Editing a nanobody against a cupin domain

The target was a cupin type-2 domain-containing protein from unclassified Acidobacteriota.

Target sequence: MRIVNRWTLGVTFAVGLAVTALATPGSGVVSNVISRATLSDGVNLKFKNRFTDFEVKLQIKGPADFISQQVTLAPGGMSGWHSHSGPALVSVVSGTATFYQGDDPSCSPTVVTAGNVFVEQGEDVHIARNEAMTDLVLKVLYITPVGAAQRVDEPSPGNCPF

Starting nanobody, numbered sequentially along the chain: QVQLVESGGGLVQAGGSLRLSCAASGSISSFGSVGWYRQAPGKQRELVAVIYSGGGTRYADSVEGRSTISSDNAKNTVYLQLSSLKPEDTAVYYCNARPPTRRPGYISEEYWGQGTQVTVSS

All structures and binding changes described here were computed by a predictive model, not measured.

The first mutant was Tyr59Phe/Pro100Leu/Tyr106Gln. In the binder's CDR3, Pro100 rested on target Pro105 and Tyr106 grazed target Gln121, while Tyr59 in CDR2 had no steady partner. Predicted binding was reduced, and the starting design was retained. The model could not place the mutant reliably. Proline restrains a backbone, so its removal may have loosened CDR3, although the other edits could have contributed.

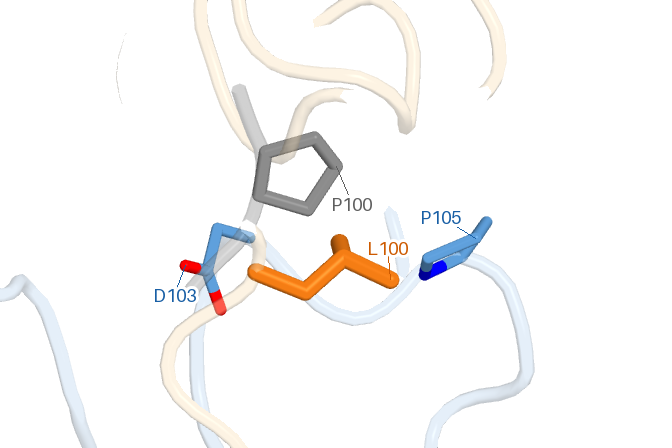
Pro100Leu near target Asp103 and Pro105, with the old side chain gray, the new one orange and target residues blue. Each close-up shows one of several predicted models, with close polar atoms joined by dashes; only those that persist from model to model count as bonds in the text.

Pro104His/Ile107Thr altered CDR3, where Pro104 lay against Phe118 in a target strand and Ile107 brushed target Gln121. The result was a loss of predicted affinity, and the edits were dropped. No dependable pose emerged. Both edits made nonpolar positions more polar, and histidine may have fitted against the phenyl ring less well than compact proline.

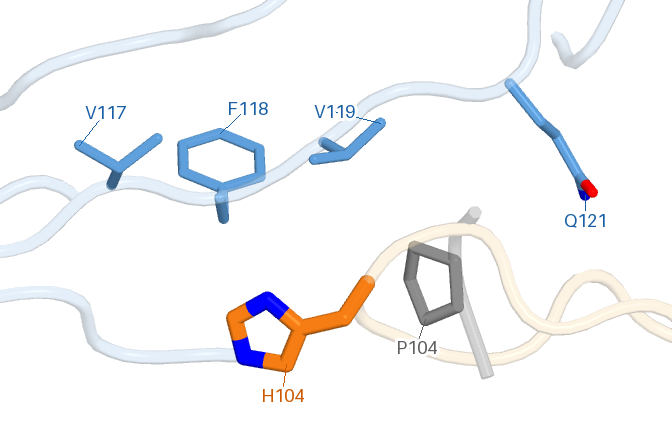
Pro104His beside target Val117, Phe118, Val119 and Gln121.

Gly54Lys/Tyr59Pro changed CDR2. Gly54 skimmed the target loop from Pro157 to Asn159, and Tyr59 made no lasting contact. This mutant was predicted to bind better and became the best design so far. Lys54 lay against target Pro105, Gly158 and Asn159, and binder Arg58 gained contact with target Pro155. The long lysine chain probably covered surface that glycine could not reach. Pro59 found no steady partner, but an effect on loop shape could not be excluded.

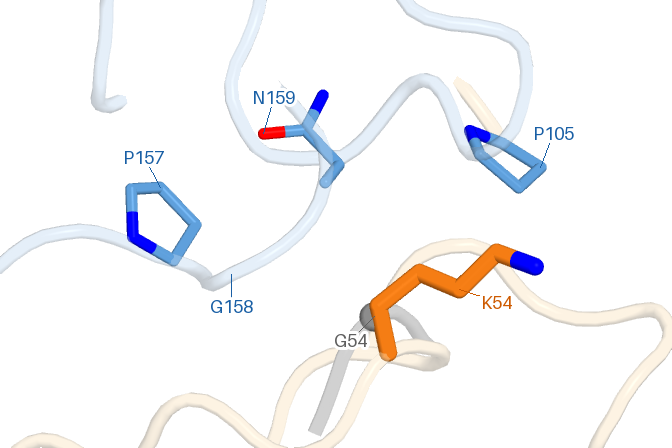
Gly54Lys with target Pro105, Pro157, Gly158 and Asn159.

Tyr52Leu/Arg58Ser also lay in CDR2. Tyr52 nestled against target Gly102, Asp103, Val125 and Pro157, while Arg58 formed a salt bridge with target Glu154 and leaned on Pro155. The edits left the modelled hold much looser and were discarded. The mutant's placement was uncertain. Serine has neither the charge nor the reach for that salt bridge, and leucine lacks a broad aromatic face, so either edit could have been costly.

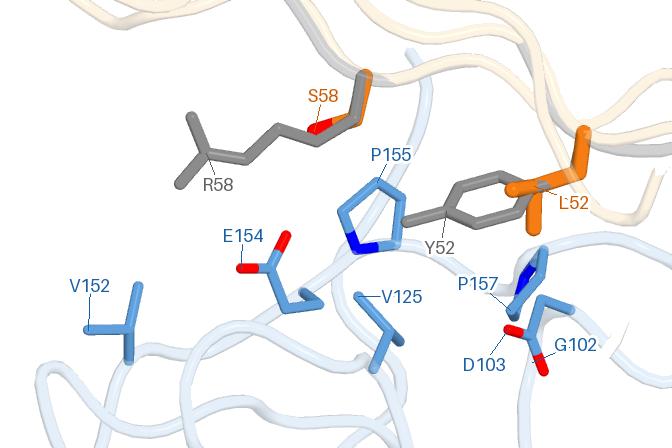
Tyr52Leu/Arg58Ser laid onto the earlier pose, with target Val125, Glu154, Pro155 and Pro157 among the residues drawn.

Pro99Leu/Ile107Leu involved two marginal CDR3 residues: Pro99 lightly touched target Asp103, and Ile107 now had no steady contact. The binder bearing these edits was predicted to stick better than the best design so far, and replaced it. Leu99 still only grazed target Asp103, Leu107 brushed target Gln121, and binder Tyr52 lost its contact with target Asp103. These small differences did not explain the gain.

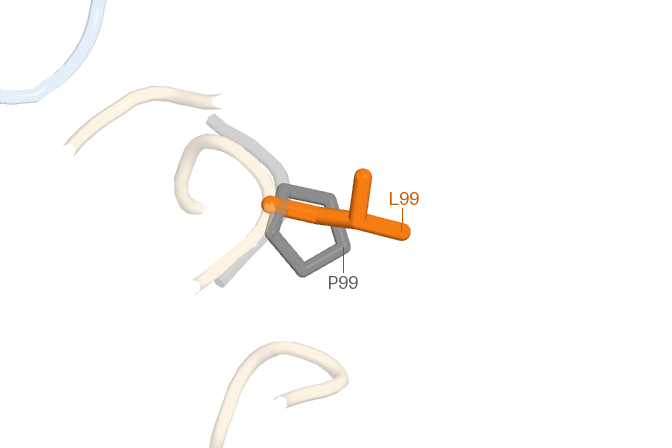
Pro99Leu, with no target residue close enough to be drawn.

Tyr52Phe/Pro100Tyr removed the hydroxyl from a ring resting on target Val125 and Pro157, and replaced the proline lying against target Pro105. Predicted binding was greatly reduced, and neither edit was kept. The model settled on no reliable arrangement. Since phenylalanine preserves the ring, suspicion fell on the bulky replacement for binder Pro100, whose earlier removal had also accompanied a loss. The missing hydroxyl might nevertheless have mattered.

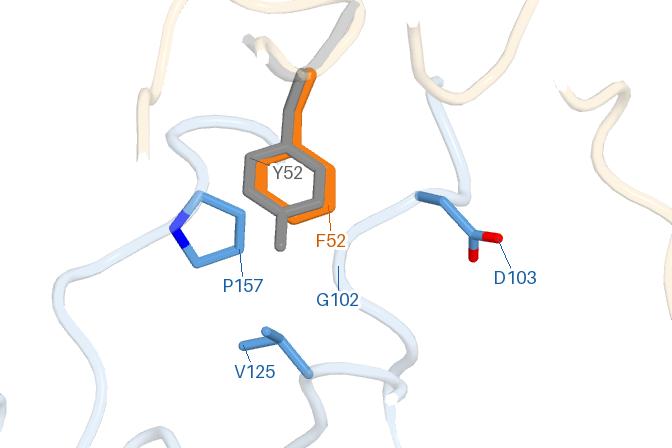
Tyr52Phe near target Gly102, Asp103, Val125 and Pro157.

In Tyr52Leu/Tyr106His, the residues replaced were the CDR2 tyrosine against target Val125 and Pro157 and the CDR3 tyrosine skimming target Gln121. Predicted affinity fell, and the mutant was set aside. The pose shifted: Leu52 kept target Pro157 but not Val125, and His106 still only grazed target Gln121. Binder Arg58 left target Pro155, met Val125 and hydrogen-bonded to the Glu123 backbone, while binder Thr101 reached target Gln101. These new contacts apparently did not make up for what was lost.

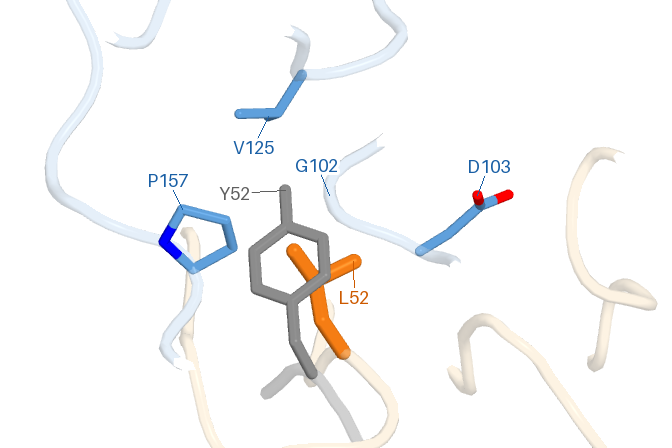
Tyr52Leu among target Gly102, Asp103, Val125 and Pro157.

Tyr52Asn/Gly55Tyr/Pro104Trp spanned both loops. Tyr52 contacted target Val125 and Pro157, Gly55 brushed the same proline, and binder Pro104 sat on target Phe118. This mutant was predicted to bind much worse and was rejected. No trustworthy complex was obtained. Small, polar asparagine seemed a poor partner for valine and proline, and the two large rings may have crowded sites suited to compact residues.

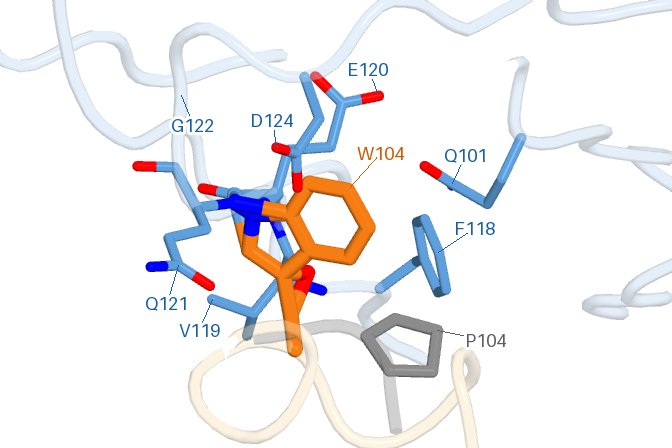
Pro104Trp beside target residues including Phe118, Val119, Glu120 and Gln121.

Arg58His/Gly105Leu changed the arginine paired with target Glu154 and a CDR3 glycine whose backbone hydrogen-bonded to that of target Val119. The computed hold became far looser, so the best design so far stood. The binding mode was unresolved. Histidine is shorter than arginine and mostly uncharged at neutral pH, which would weaken the salt bridge, and leucine may have obstructed the close approach of the backbones.

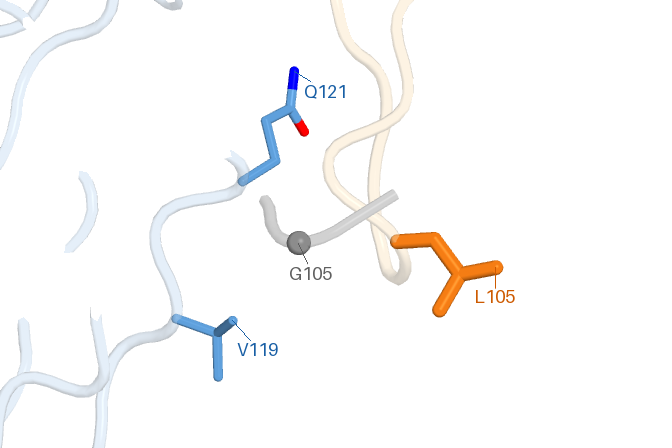
Gly105Leu laid onto the earlier pose, next to target Val119 and Gln121.

The next mutant was Thr57Leu/Thr101Ser/Tyr106Met. Thr57 in CDR2 grazed target Pro155, Thr101 in CDR3 made hydrogen bonds to target Asp103, and Tyr106 brushed target Gln121. The binder bearing these edits was predicted to stick far better and became the best design so far. In a shifted pose, Leu57 skimmed target Val19, Ala21, Pro155 and Ser156, Ser101 bonded backbone to backbone with target Asp103, and Met106 settled against target Gln121. Binder Gly105 switched its backbone bond from target Val119 to Gln121, the backbone of binder Leu107 also bonded to Gln121, and binder Pro104 reached target Thr110. Flexible methionine may have let CDR3 seat more closely, but no edit could be credited alone.

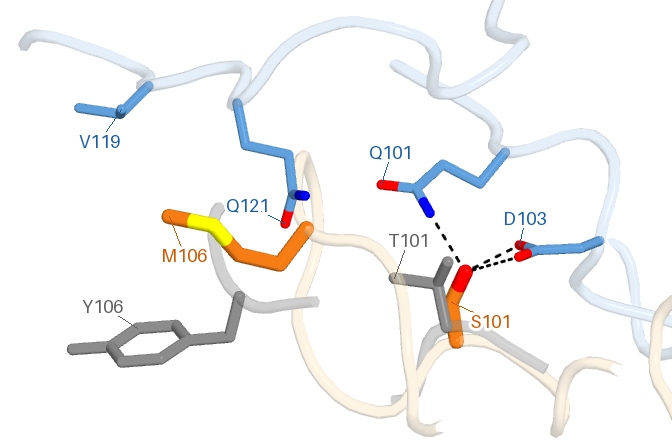
Thr101Ser/Tyr106Met with target Gln101, Asp103, Val119 and Gln121, the old binder laid onto the new pose.

Arg103Ala/Met106Ser shortened two CDR3 side chains. Arg103 had no steady partner, whereas Met106 lay against target Gln121. Predicted binding dropped sharply, and the edits were not carried forward. Ala103 likewise made no lasting contact, Ser106 only grazed target Gln121, and binder Leu107 lost target Glu123. Serine was probably too short to stand in for methionine, though losing the arginine's charge near this acidic surface may also have counted.

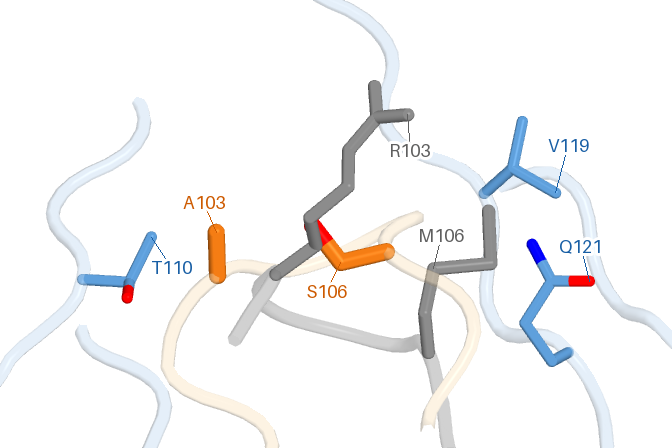
Met106Ser/Arg103Ala with target Thr110, Val119 and Gln121.

In Gly32Val/Gly56Arg/Leu57Ala, the original Gly32 of CDR1 brushed target Asp103, Gly56 shared a backbone hydrogen bond with target Pro157, and Leu57 made light contacts around target Val19 and Pro155. The outcome was a large loss of predicted affinity, and the mutant was dropped. It could not be positioned with confidence. Glycine permits backbone angles that other residues resist, so Arg56 may have distorted the bonded CDR2 turn.

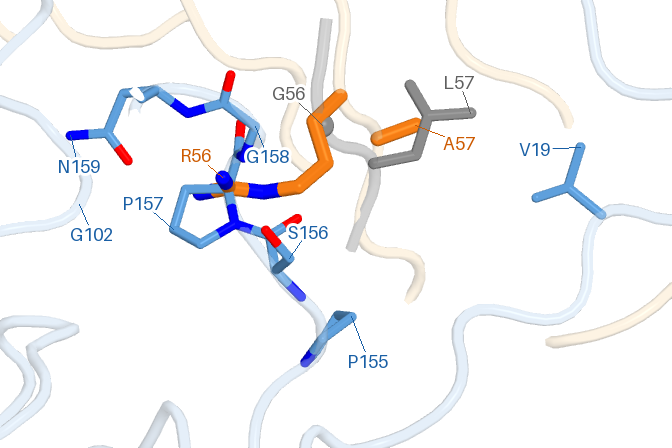
Gly56Arg/Leu57Ala laid onto the earlier pose, with target residues including Val19, Pro155, Ser156 and Pro157.

Tyr52Ser/Leu99Asn replaced the ring now lying on target Gly102 and Pro157, along with the leucine skimming target Asp103. This mutant was predicted to bind much worse and was not kept. Its pose was undetermined. Serine would leave most of the ring's space empty. Each replacement of binder Tyr52 had accompanied a loss, suggesting that tyrosine suited the site, though none was tested alone.

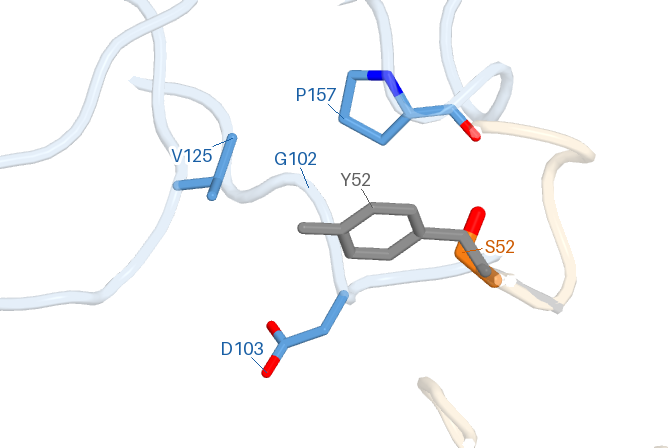
Tyr52Ser laid onto the earlier pose, with target Gly102, Asp103, Val125 and Pro157.

Lys54Thr/Gly55Ile/Gly105Asp altered the lysine resting on target Pro105 and Asn159, the glycine grazing target Pro157, and the glycine bonded to the backbone of target Gln121. The edits left the predicted hold much looser and were abandoned. The model offered no convincing placement. Threonine lacks lysine's reach, and both glycine sites may have had little room for a side chain, as earlier replacements there had suggested.

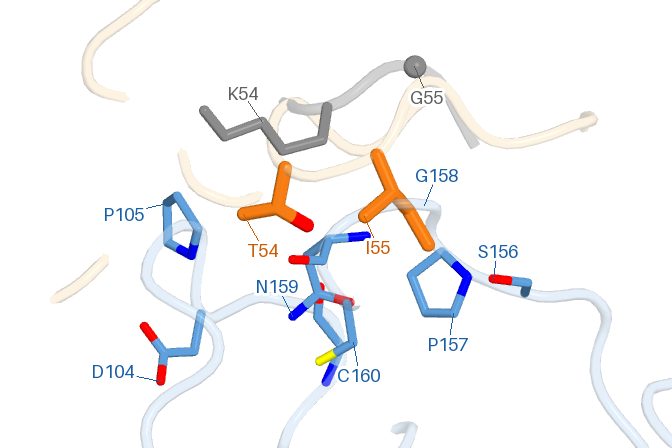
Lys54Thr/Gly55Ile laid onto the earlier pose, with target residues including Pro105, Pro157 and Asn159.

Ser101Gly/Leu107Pro changed two CDR3 residues that hydrogen-bonded through their backbones, Ser101 to target Asp103 and Leu107 to target Gln121. Leu107 also lay along target Gln121, Glu123 and Asp124. The binder bearing these edits was predicted to stick far worse than the best design so far, which was retained. No reliable pose was found. Proline lacks an amide hydrogen and bends the chain, while glycine adds flexibility, so either could have unsettled the bonded loop.

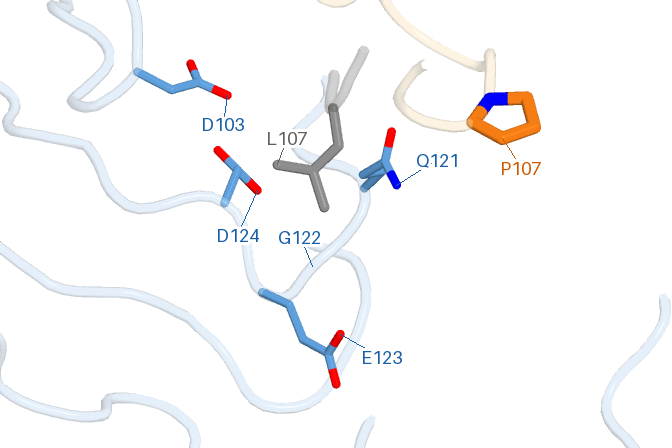
Leu107Pro laid onto the earlier pose, with target Asp103 and Gln121 through Asp124.

The best design overall carried Gly54Lys/Thr57Leu/Tyr59Pro/Pro99Leu/Thr101Ser/Tyr106Met/Ile107Leu. It was predicted to bind far better than the starting nanobody, with moderate confidence in the interface.

Final sequence: QVQLVESGGGLVQAGGSLRLSCAASGSISSFGSVGWYRQAPGKQRELVAVIYSKGGLRPADSVEGRSTISSDNAKNTVYLQLSSLKPEDTAVYYCNARLPSRRPGMLSEEYWGQGTQVTVSS

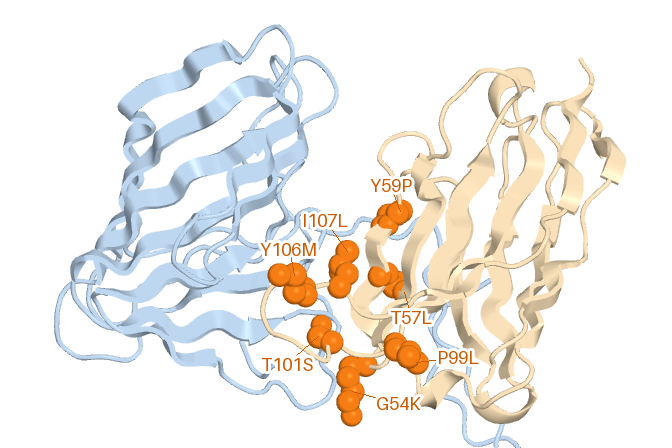
The final complex, with the target pale blue, the binder pale orange and side chains differing from the start as orange spheres.

For this target, the predictions favored a grip shared by CDR2 and CDR3, with framework Thr68 also touching target Val15. In CDR2 they favored tyrosine at 52 against target Gly102 and Pro157, a long lysine at 54 reaching target Pro105 and Asn159, glycine at 56 bonding to target Pro157, and positively charged arginine at 58 for target Glu154. In CDR3 they favored compact prolines at 100 and 104 against target Pro105 and Phe118, respectively, and serine at 101 with its backbone bonded to target Asp103. Glycine at 105, flexible methionine at 106 and leucine at 107 gathered around target Gln121.

The predictions disfavored replacing binder Tyr52, Arg58, Pro100 or Pro104, adding bulk at binder glycines 55, 56 and 105, shortening Lys54 or Met106, and putting proline at 107. Because every mutant combined edits, these preferences remained inferences for any single position.